# A nanobody against a DUF3846 domain-containing protein

The surface at issue was a patch of strands, with an adjoining helix and loops, on a DUF3846 domain-containing protein from Eubacteriales. It mixed aromatic and aliphatic side chains with acidic ones. Every structure and binding effect described here was computed rather than measured.

Target sequence: MMKNENTIKVLKIEPGKMPYEKEMVNDLEGIQAEVEGMFECVYLDNNCIAVVNEEGKLNGMELNRRIGNDIIAGPFFICGDSDDGEFISLTDEQMEVFASEFKDAPVFSGDEPEAQPRMIVTSFNY

Starting nanobody: QVQLVESGGGLVQAGGSLRLSCAASGSIFSGSMAGWYRQAPGKQRELVAAITKGGYALYADSVKGRFTLSRDNAKNTVYLQMNSLKPEDTAVYYCNVDDGSRYWGQGTQVTVSS

Predicted structure:
Amino acid sequence: MMKNENTIKVLKIEPGKMPYEKEMVNDLEGIQAEVEGMFECVYLDNNCIAVVNEEGKLNGMELNRRIGNDIIAGPFFICGDSDDGEFISLTDEQMEVFASEFKDAPVFSGDEPEAQPRMIVTSFNY
Amino acid sequence: QVQLVESGGGLVQAGGSLRLSCAASGSIFSGSMAGWYRQAPGKQRELVAAITKGGYALYADSVKGRFTLSRDNAKNTVYLQMNSLKPEDTAVYYCNVDDGSRYWGQGTQVTVSS
């Protein structure tokens, strides 16, 4: 099985849907396919990482979930963070914790301050 | 506030090497995510290489084994060493740093002639 060394078990979280366990290809193309574009890492408690689309709000993707003081747009996944900084599989316990945390897909109005792209242009071209 | 300046681009023959630099004014924070993107005329921008906060480097399949991403924290600089260059690598290369706010450089042209 040539693919097992390059796959990891993650929690996939899509807008409006319950989180689900997924095996994904752990390379740049696989990561970008899961978040549908460029990615950003949001480091979580318990040695986990939320891997999100950095341009999700700029690209008009559907608002998905809150993480901290931010609203994430578009599909994202949660994986483990190894001591060496690698993306690794979630343990069963980590999977359960985050599946419970993100089980409810909230409804966003779109007017929330956190729904705006982080790269807000300062006013110099009116 | 961080400004990014790319350098090291230019014209090179196929099989040659270039080293791109992305210097930050101020500091590149330990654990900042950094990456290099490229865009050729008429093509979509693509992520070429990225290094995570924890130091994990990821490369596009098209450059794996030829390009190496590294950082020098003392100089607040991220490097992309590009070896065995091909005409298909011709593009404008953009540096990106994300420390909670996202920063882009202006881009540096890389042209690989056959």
């Amino acid at each position: 099985m040539m693919k097992n060394e390059n796959t990891i078990k993650v929690l996939k979280i899509e807008p409006g849907k319950m989180p689900y366990e997924k095996e994904m290809v752990n390379d740049l193309e696989g990561i970008q396919a899961e978040v549908e574009g460029m990615f950003e890492c949001v480091y979580l408690d318990n040695n986990c990482i939320a891997v999100v689309n950095e341009e999700g709000k700029l690209n008009g993707m559907e608002l998905n979930r809150r993480i901290g003081n931010d609203i994430i747009a578009g599909p994202f996944f949660i994986c483990g963070d190894s001591d060496d900084g690698e993306f690794i599989s979630l343990t069963d316990e980590q999977m359960e914790v985050f599946a419970s945390e993100f089980k409810d897909a909230p409804v966003f109005s779109g007017d929330e301050p956190e729904a705006q792209p982080r790269m807000i242009v300062t006013s110099f071209n009116y | 506030q961080v400004q990014l300046v790319e350098s090291g681009g230019g014209l090179v023959q196929a099989g040659g090497s270039l080293r791109l630099s992305c210097a930050a004014s101020g500091s590149i924070f330990s654990g900042s995510m950094a990456g290099w993107y490229r865009q050729a005329p008429g093509k979509q921008r693509e992520l070429v290489a990225a290094i995570t906060k924890g130091g994990y480097a990821l490369y596009a399949d098209s450059v794996k084994g030829r390009f190496t991403l590294s950082r020098d924290n003392a100089k607040n600089t991220v490097y992309l060493q590009m070896n065995s260059l091909k005409p298909e690598d011709t593009a404008v290369y953009y540096c990106n740093v994300d420390d909670g706010s996202r920063y882009w450089g202006q881009g540096t042209q890389v042209t690989v002639s056959s």

Residues are numbered sequentially along each chain, not by an antibody scheme. Mutations always refer to the binder, and each step was made on the running best and compared with it. The starting design, the first running best, had no dependable position on the target.

## 1. M33I

In this binder, M33I was predicted to reduce binding. It replaced a flexible methionine in CDR1 with a stiffer, branched hydrophobic residue. Neither version settled on the target, so no contact could explain the decline, and the starting design was kept.

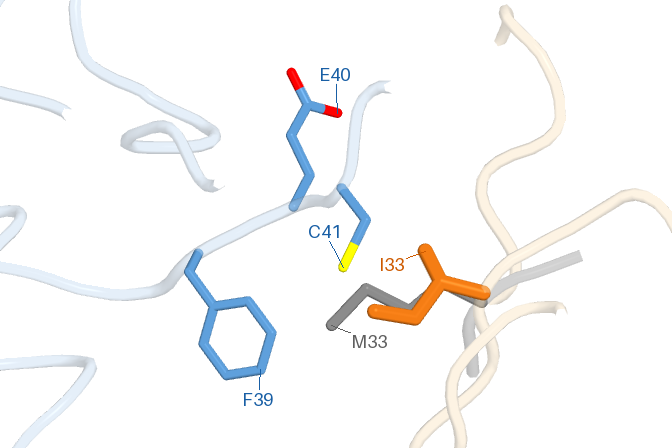
M33I beside target Phe39, Glu40 and Cys41, with the old side chain gray, the new one orange and the target's residues blue. The close-ups each come from a single predicted structure, whose polar contacts are dashed; only those that persist from model to model count as bonds in the text.

## 2. M33A

Should the binder carry M33A, its affinity for the target was expected to fall. Trimming the same side chain to a methyl group again left the binder's placement uncertain. Neither nonpolar replacement had helped, and Met33 stayed.

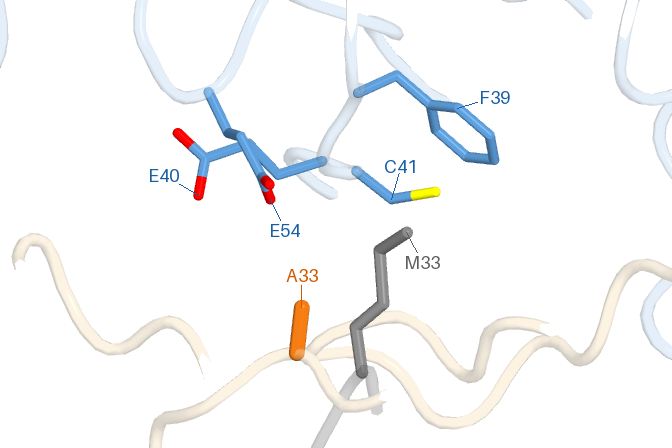
M33A near target Phe39, Glu40, Cys41 and Glu54.

## 3. M33Q + K53R + D98K

With M33Q + K53R + D98K, the binder was modelled to bind far more avidly. A defined interface appeared. Its Gln33 hydrogen-bonded to the backbone of target Phe39, a bond that the side chains of isoleucine and alanine cannot make. In CDR2, Arg53 lay against target Tyr43 and hydrogen-bonded to it through the binder's backbone. In CDR3, Lys98 brushed target Glu40.

Exchanging a negative charge for a positive one plausibly suited this acidic surface, but the credit could not be divided among the three mutations. All were carried into the new running best.

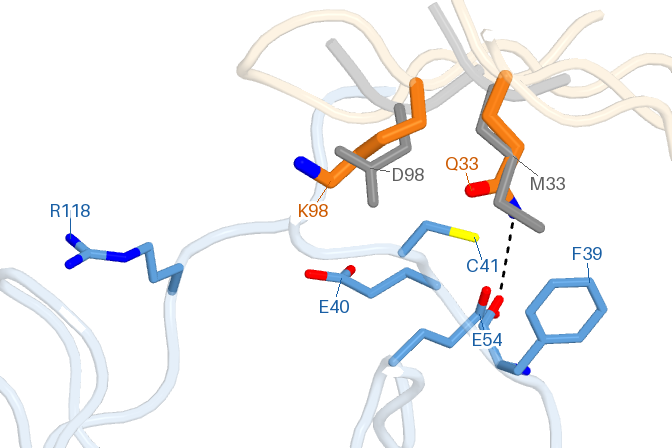
M33Q and D98K with target Phe39, Glu40, Cys41, Glu54 and Arg118.

## 4. T52S + Y56L + L58I

The T52S + Y56L + L58I variant was predicted to bind much less strongly. It no longer docked reliably and was dropped. All three CDR2 residues had touched the target: Thr52 rested on Cys41 and Phe87, Tyr56 hydrogen-bonded to Asn26 and leaned on Glu86 and Phe87, and Leu58 sat against Asp27, Leu28, Ile31 and Phe39. Even conservative swaps remove a methyl group or move a branch, and together these changes may have spoiled the fit.

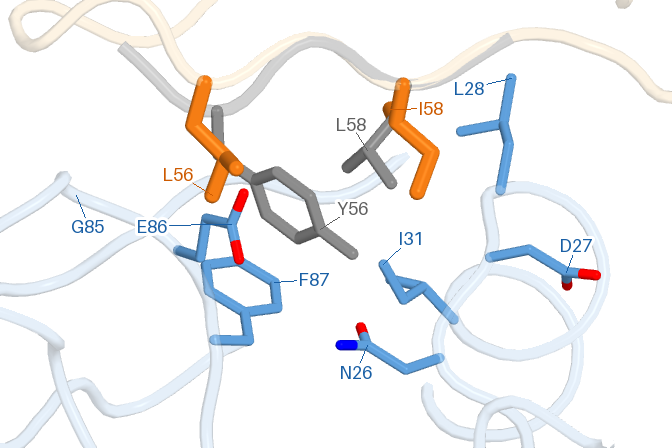
Y56L and L58I laid onto the earlier design's pose, near target Asn26, Leu28, Ile31, Glu86 and Phe87.

## 5. G54I + R102H

In this binder, G54I + R102H sharply reduced predicted binding. The backbone of Gly54, in CDR2, had hydrogen-bonded to target Tyr43, while Arg102, in CDR3, had formed a salt bridge with target Glu54. The variant had no settled placement. Isoleucine may have strained the turn, and histidine is shorter than arginine and mostly uncharged, but the two effects could not be separated. Neither mutation was kept.

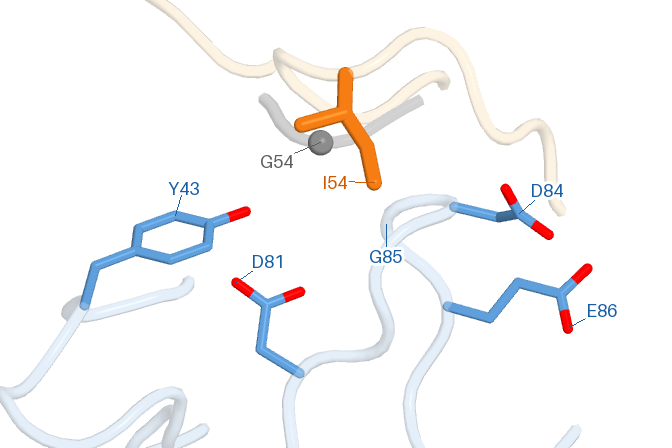
G54I laid onto the earlier design's pose, near target Tyr43, Asp81, Asp84 and Gly85.

## 6. T52S + Y56R + Y59V

Should the binder carry T52S + Y56R + Y59V, its affinity was expected to fall steeply. Its position became uncertain, and the running best stood. Besides disturbing the contacts of Thr52 and Tyr56 again, this set shortened Tyr59, which had only grazed target Leu28 and Glu29. A positive charge near target Glu86 was not enough to hold the combination in place. T52S, shared with step 4, was a suspect but was never tested alone.

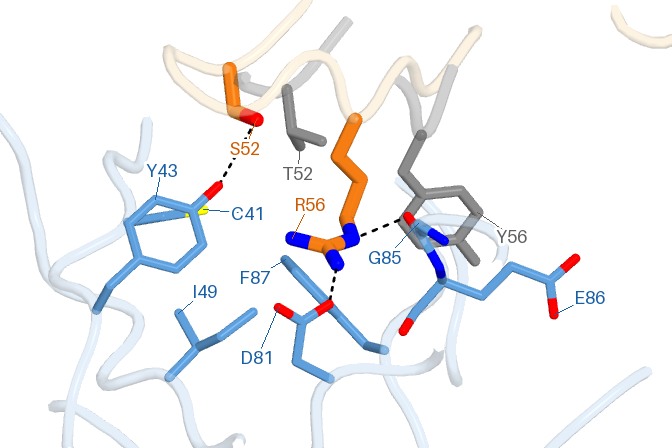
Y56R and T52S with target Cys41, Tyr43, Asp81, Glu86 and Phe87.

## 7. G54D + Y56T

With G54D + Y56T, the binder was modelled to bind far less avidly. No trustworthy complex replaced the one in which Gly54 met target Tyr43 and Tyr56 met target Asn26. The new aspartate would have brought negative charge near target Asp81 and Glu86, and both mutations may have altered the shape of the CDR2 turn. The pair was discarded.

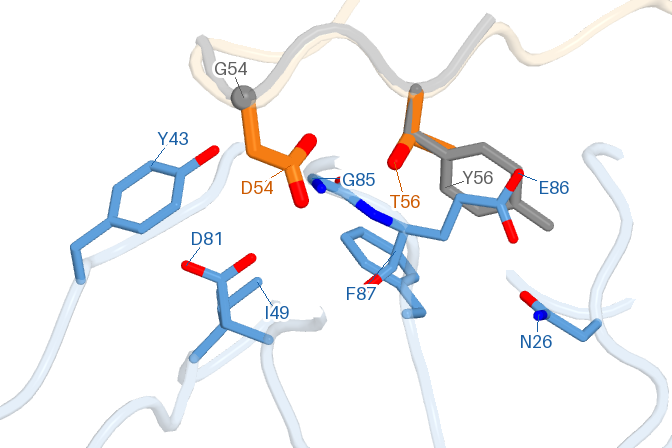
Y56T and G54D laid onto the earlier design's pose, near target Asn26, Tyr43, Asp81 and Glu86.

## 8. T52F + L58I + Y59L

The T52F + L58I + Y59L variant was computed to bind much less strongly. It too lacked a reliable position and was set aside. A phenyl ring may have been too large for the space Thr52 occupied against target Cys41 and Phe87. However, the binder had also changed Leu58, on the target's hydrophobic patch, and the lightly engaged Tyr59, so the cause remained open.

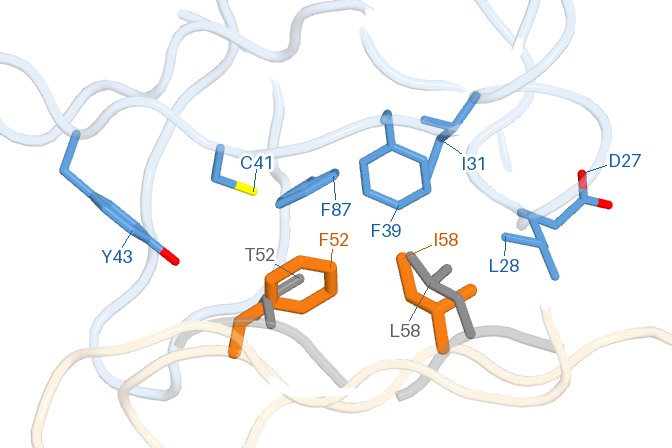
T52F and L58I with target Leu28, Ile31, Phe39, Cys41 and Phe87.

## 9. Y56G

In this binder, Y56G was predicted to boost binding. The tyrosine's contacts with target Asn26, Glu86 and Phe87 gave way to a backbone-to-backbone hydrogen bond between Gly56 and target Asp84. Binder Thr52 gained a hydrogen bond to the backbone of target Gly85, and Arg102 drew against target Glu54.

There were losses too: binder Thr52 left target Cys41, Gly54 lost its bond to Tyr43, and Leu58 left Asp27. Glycine's small size and backbone freedom probably let CDR2 lie closer along the target's loop, outweighing those losses. This became the running best.

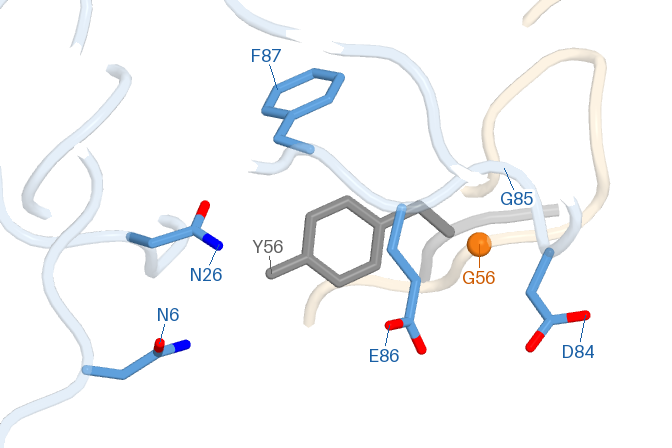
Y56G with target Asn26, Asp84, Gly85, Glu86 and Phe87.

## 10. A57I

Should the binder carry A57I, its affinity was expected to drop sharply. Ala57 had made no lasting contact with the target, yet the isoleucine variant could not be placed with confidence. The contacts did not explain this, though a branched residue between Gly56 and Leu58 may have distorted CDR2. Alanine stayed.

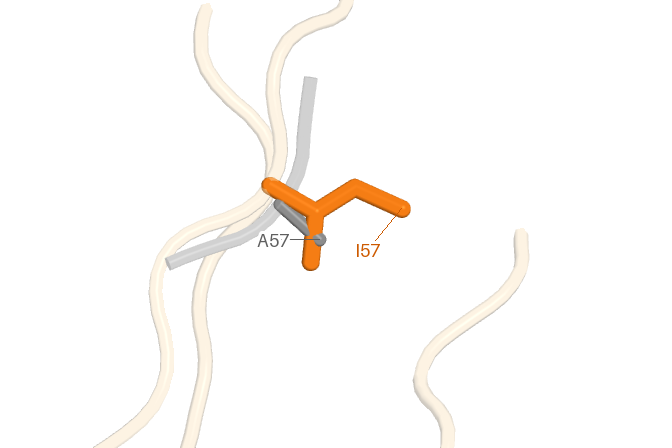
A57I laid onto the earlier design's pose, with no target residue close enough to be drawn.

## 11. R102T

With R102T, the binder was modelled to bind far more avidly. Arg102 had formed a salt bridge with target Glu54 and a backbone hydrogen bond with target Val121, whereas Thr102 simply rested on target Ile120. Binder Tyr37 and Lys98 now lay against Glu54, with Lys98 giving up a salt bridge to target Glu40, and Leu58 regained target Asp27.

The long arginine had perhaps occupied space that these other residues could use better. R102T joined the running best.

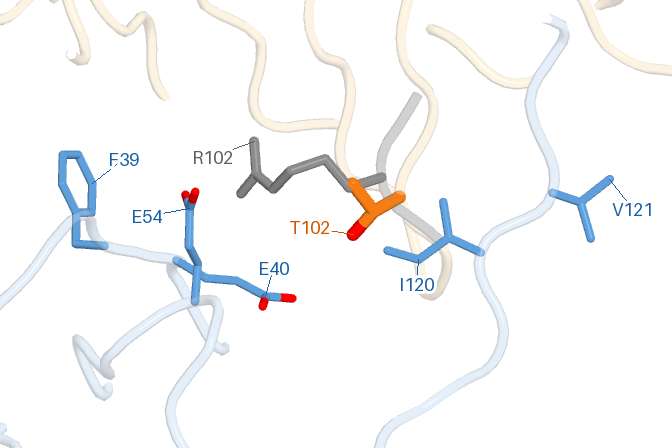
R102T with target Phe39, Glu40, Glu54, Ile120 and Val121.

## 12. G54L + L58A

The G54L + L58A variant was predicted to bind much less strongly. It lost its defined position and was not kept. Gly54 had skimmed target Asp83, Asp84 and Gly85, where leucine would add nonpolar bulk beside an acidic loop. Leu58 had covered target Asp27, Ile31 and Phe39, which alanine would struggle to reach. Either change could have been responsible.

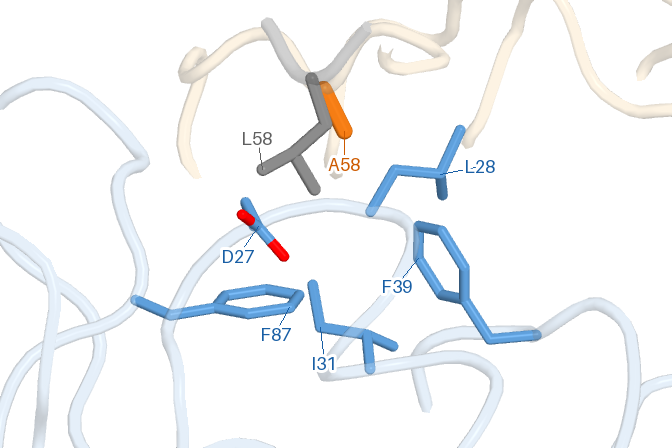
L58A laid onto the earlier design's pose, near target Asp27, Leu28, Ile31, Phe39 and Phe87.

## 13. T102S

In this binder, T102S did not appreciably alter predicted binding. Without threonine's methyl group, the firm contact with target Ile120 faded to a light touch on Ile120 and Val121. This suggested that step 11 owed more to removing arginine than to the new contact. The running best kept Thr102.

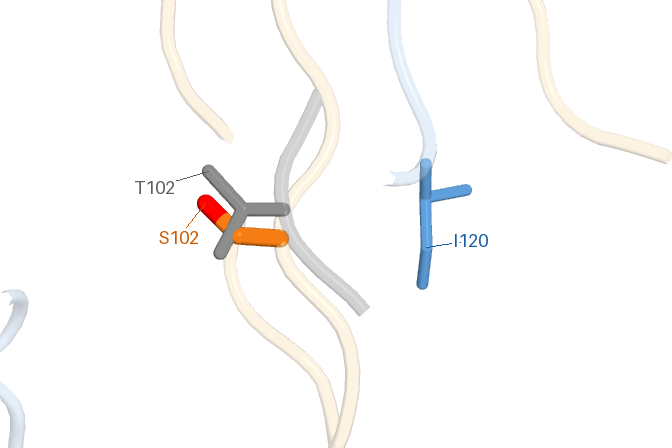
T102S beside target Ile120.

## 14. G100T

Should the binder carry G100T, its affinity was expected to hold about steady. Both glycine and threonine at this CDR3 position only grazed target Arg118. An added backbone hydrogen bond between binder Gly56 and target Gly85 brought no clear benefit, and Gly100 stayed.

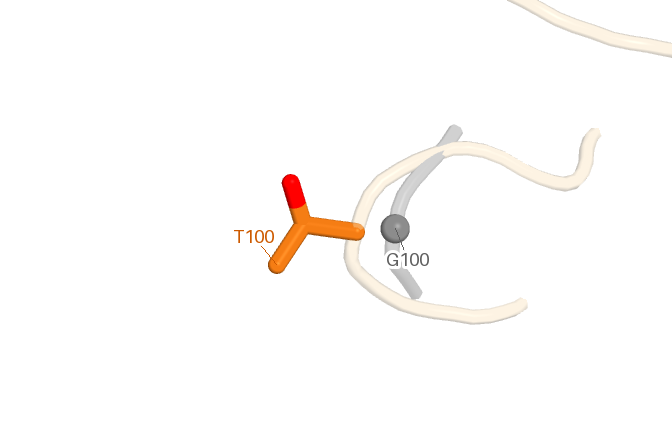
G100T, with no target residue close enough to be drawn.

## 15. S32N + T102S

With S32N + T102S, the binder was modelled to bind more avidly. Neither serine nor asparagine at position 32, in CDR1, held a lasting contact, and Ser102 let go of target Ile120, so the contacts did not account for the gain. Because T102S alone had been neutral, the benefit probably came from Asn32 or from the pairing, perhaps through loop shape. Both mutations entered the running best.

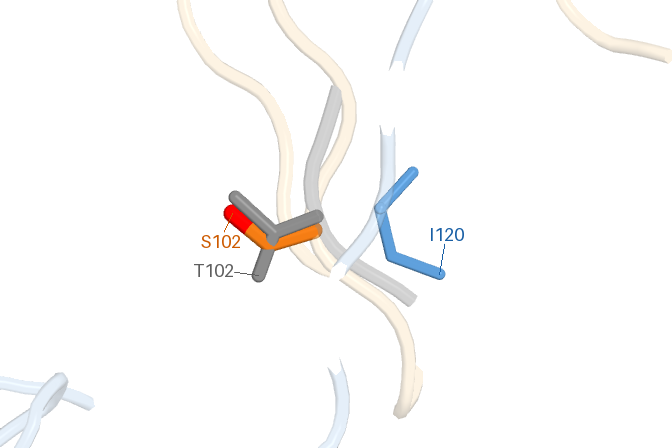
T102S, one of this step's two mutations, beside target Ile120.

## 16. G56N

The G56N variant was predicted to bind less strongly. Asn56 lay against target Gly85 and Glu86, but the backbone bond to target Asp84 disappeared. Binder Thr52 also lost its bond to Gly85, and Leu58 its contact with target Asp27. As step 9 had suggested, a side chain here seemed to hinder close backbone pairing. Glycine was retained.

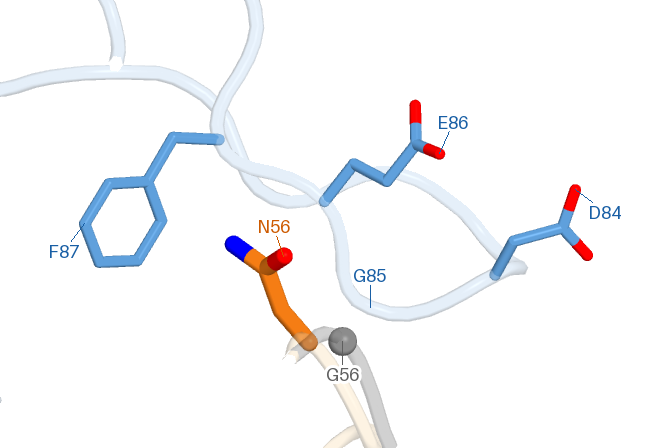
G56N with target Asp84, Gly85, Glu86 and Phe87.

## 17. G54T + L58V + S102F

In this binder, G54T + L58V + S102F greatly reduced computed binding. New contacts did form: Thr54 hydrogen-bonded to target Asp81, and Phe102 pressed on target Glu40 and Glu54. However, the shorter Val58 reached only target Leu28 and Phe39, where leucine had spanned Asp27, Ile31, Phe39 and Phe87. The hydrogen bonds from binder Thr52 and Gly56 to the target's loop also vanished.

Looser CDR2 packing and a bulky ring among carboxylates were both plausible costs, though neither was isolated. The running best was unchanged.

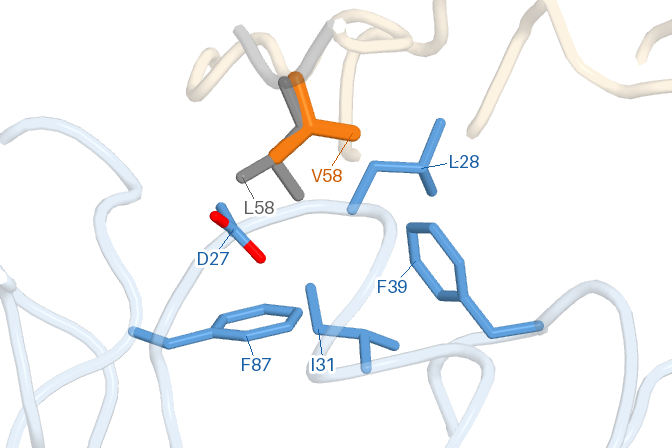
L58V with target Asp27, Leu28, Ile31, Phe39 and Phe87.

## The resulting design

The best design overall came from step 15 and differed from the start by S32N + M33Q + K53R + Y56G + D98K + R102S. It had a confidently modelled interface and was predicted to bind far better than the starting nanobody.

Final sequence: QVQLVESGGGLVQAGGSLRLSCAASGSIFSGNQAGWYRQAPGKQRELVAAITRGGGALYADSVKGRFTLSRDNAKNTVYLQMNSLKPEDTAVYYCNVKDGSSYWGQGTQVTVSS

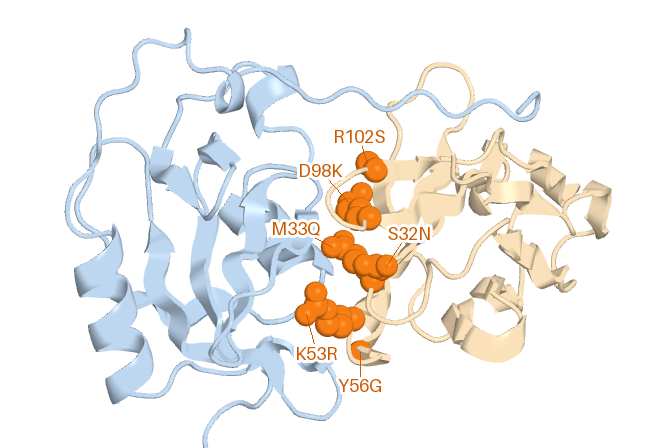
The whole final complex, with the target pale blue, the binder pale orange and the side chains that differ from the start as orange spheres.

## What this target wants from a binder

The predictions favored hydrogen bonds to the target's backbone, from binder Gln33 to Phe39 and Cys41, from Thr52 to Gly85, and from Gly56 to Asp84. Beside these, binder Arg53 lay against target Tyr43.

The hydrophobic patch around target Phe39 was covered by the aliphatic binder residues Leu47, Ala50 and Leu58. Target Glu54 took a hydrogen bond from binder Tyr37 and a salt bridge from Lys98, with a small polar residue preferred at position 102. At the margins, binder Gln3 met target Tyr126 and the backbone of Gly100 bonded to target Arg118. Binder Asn32 was worth keeping despite having no steady contact. Binder Asp61 touched target Glu29 but placed like charge near it and Asp27, a possible weakness that went untested.

The predictions argued against a side chain at binder position 56, isoleucine at 57, and arginine at 102. Every variant that altered Thr52, Gly54, Leu58 or Tyr59 also fared far worse, though always with other mutations present. Overall, they favored a compact CDR2 with leucine on the hydrophobic patch, and an uncrowded lysine at target Glu54.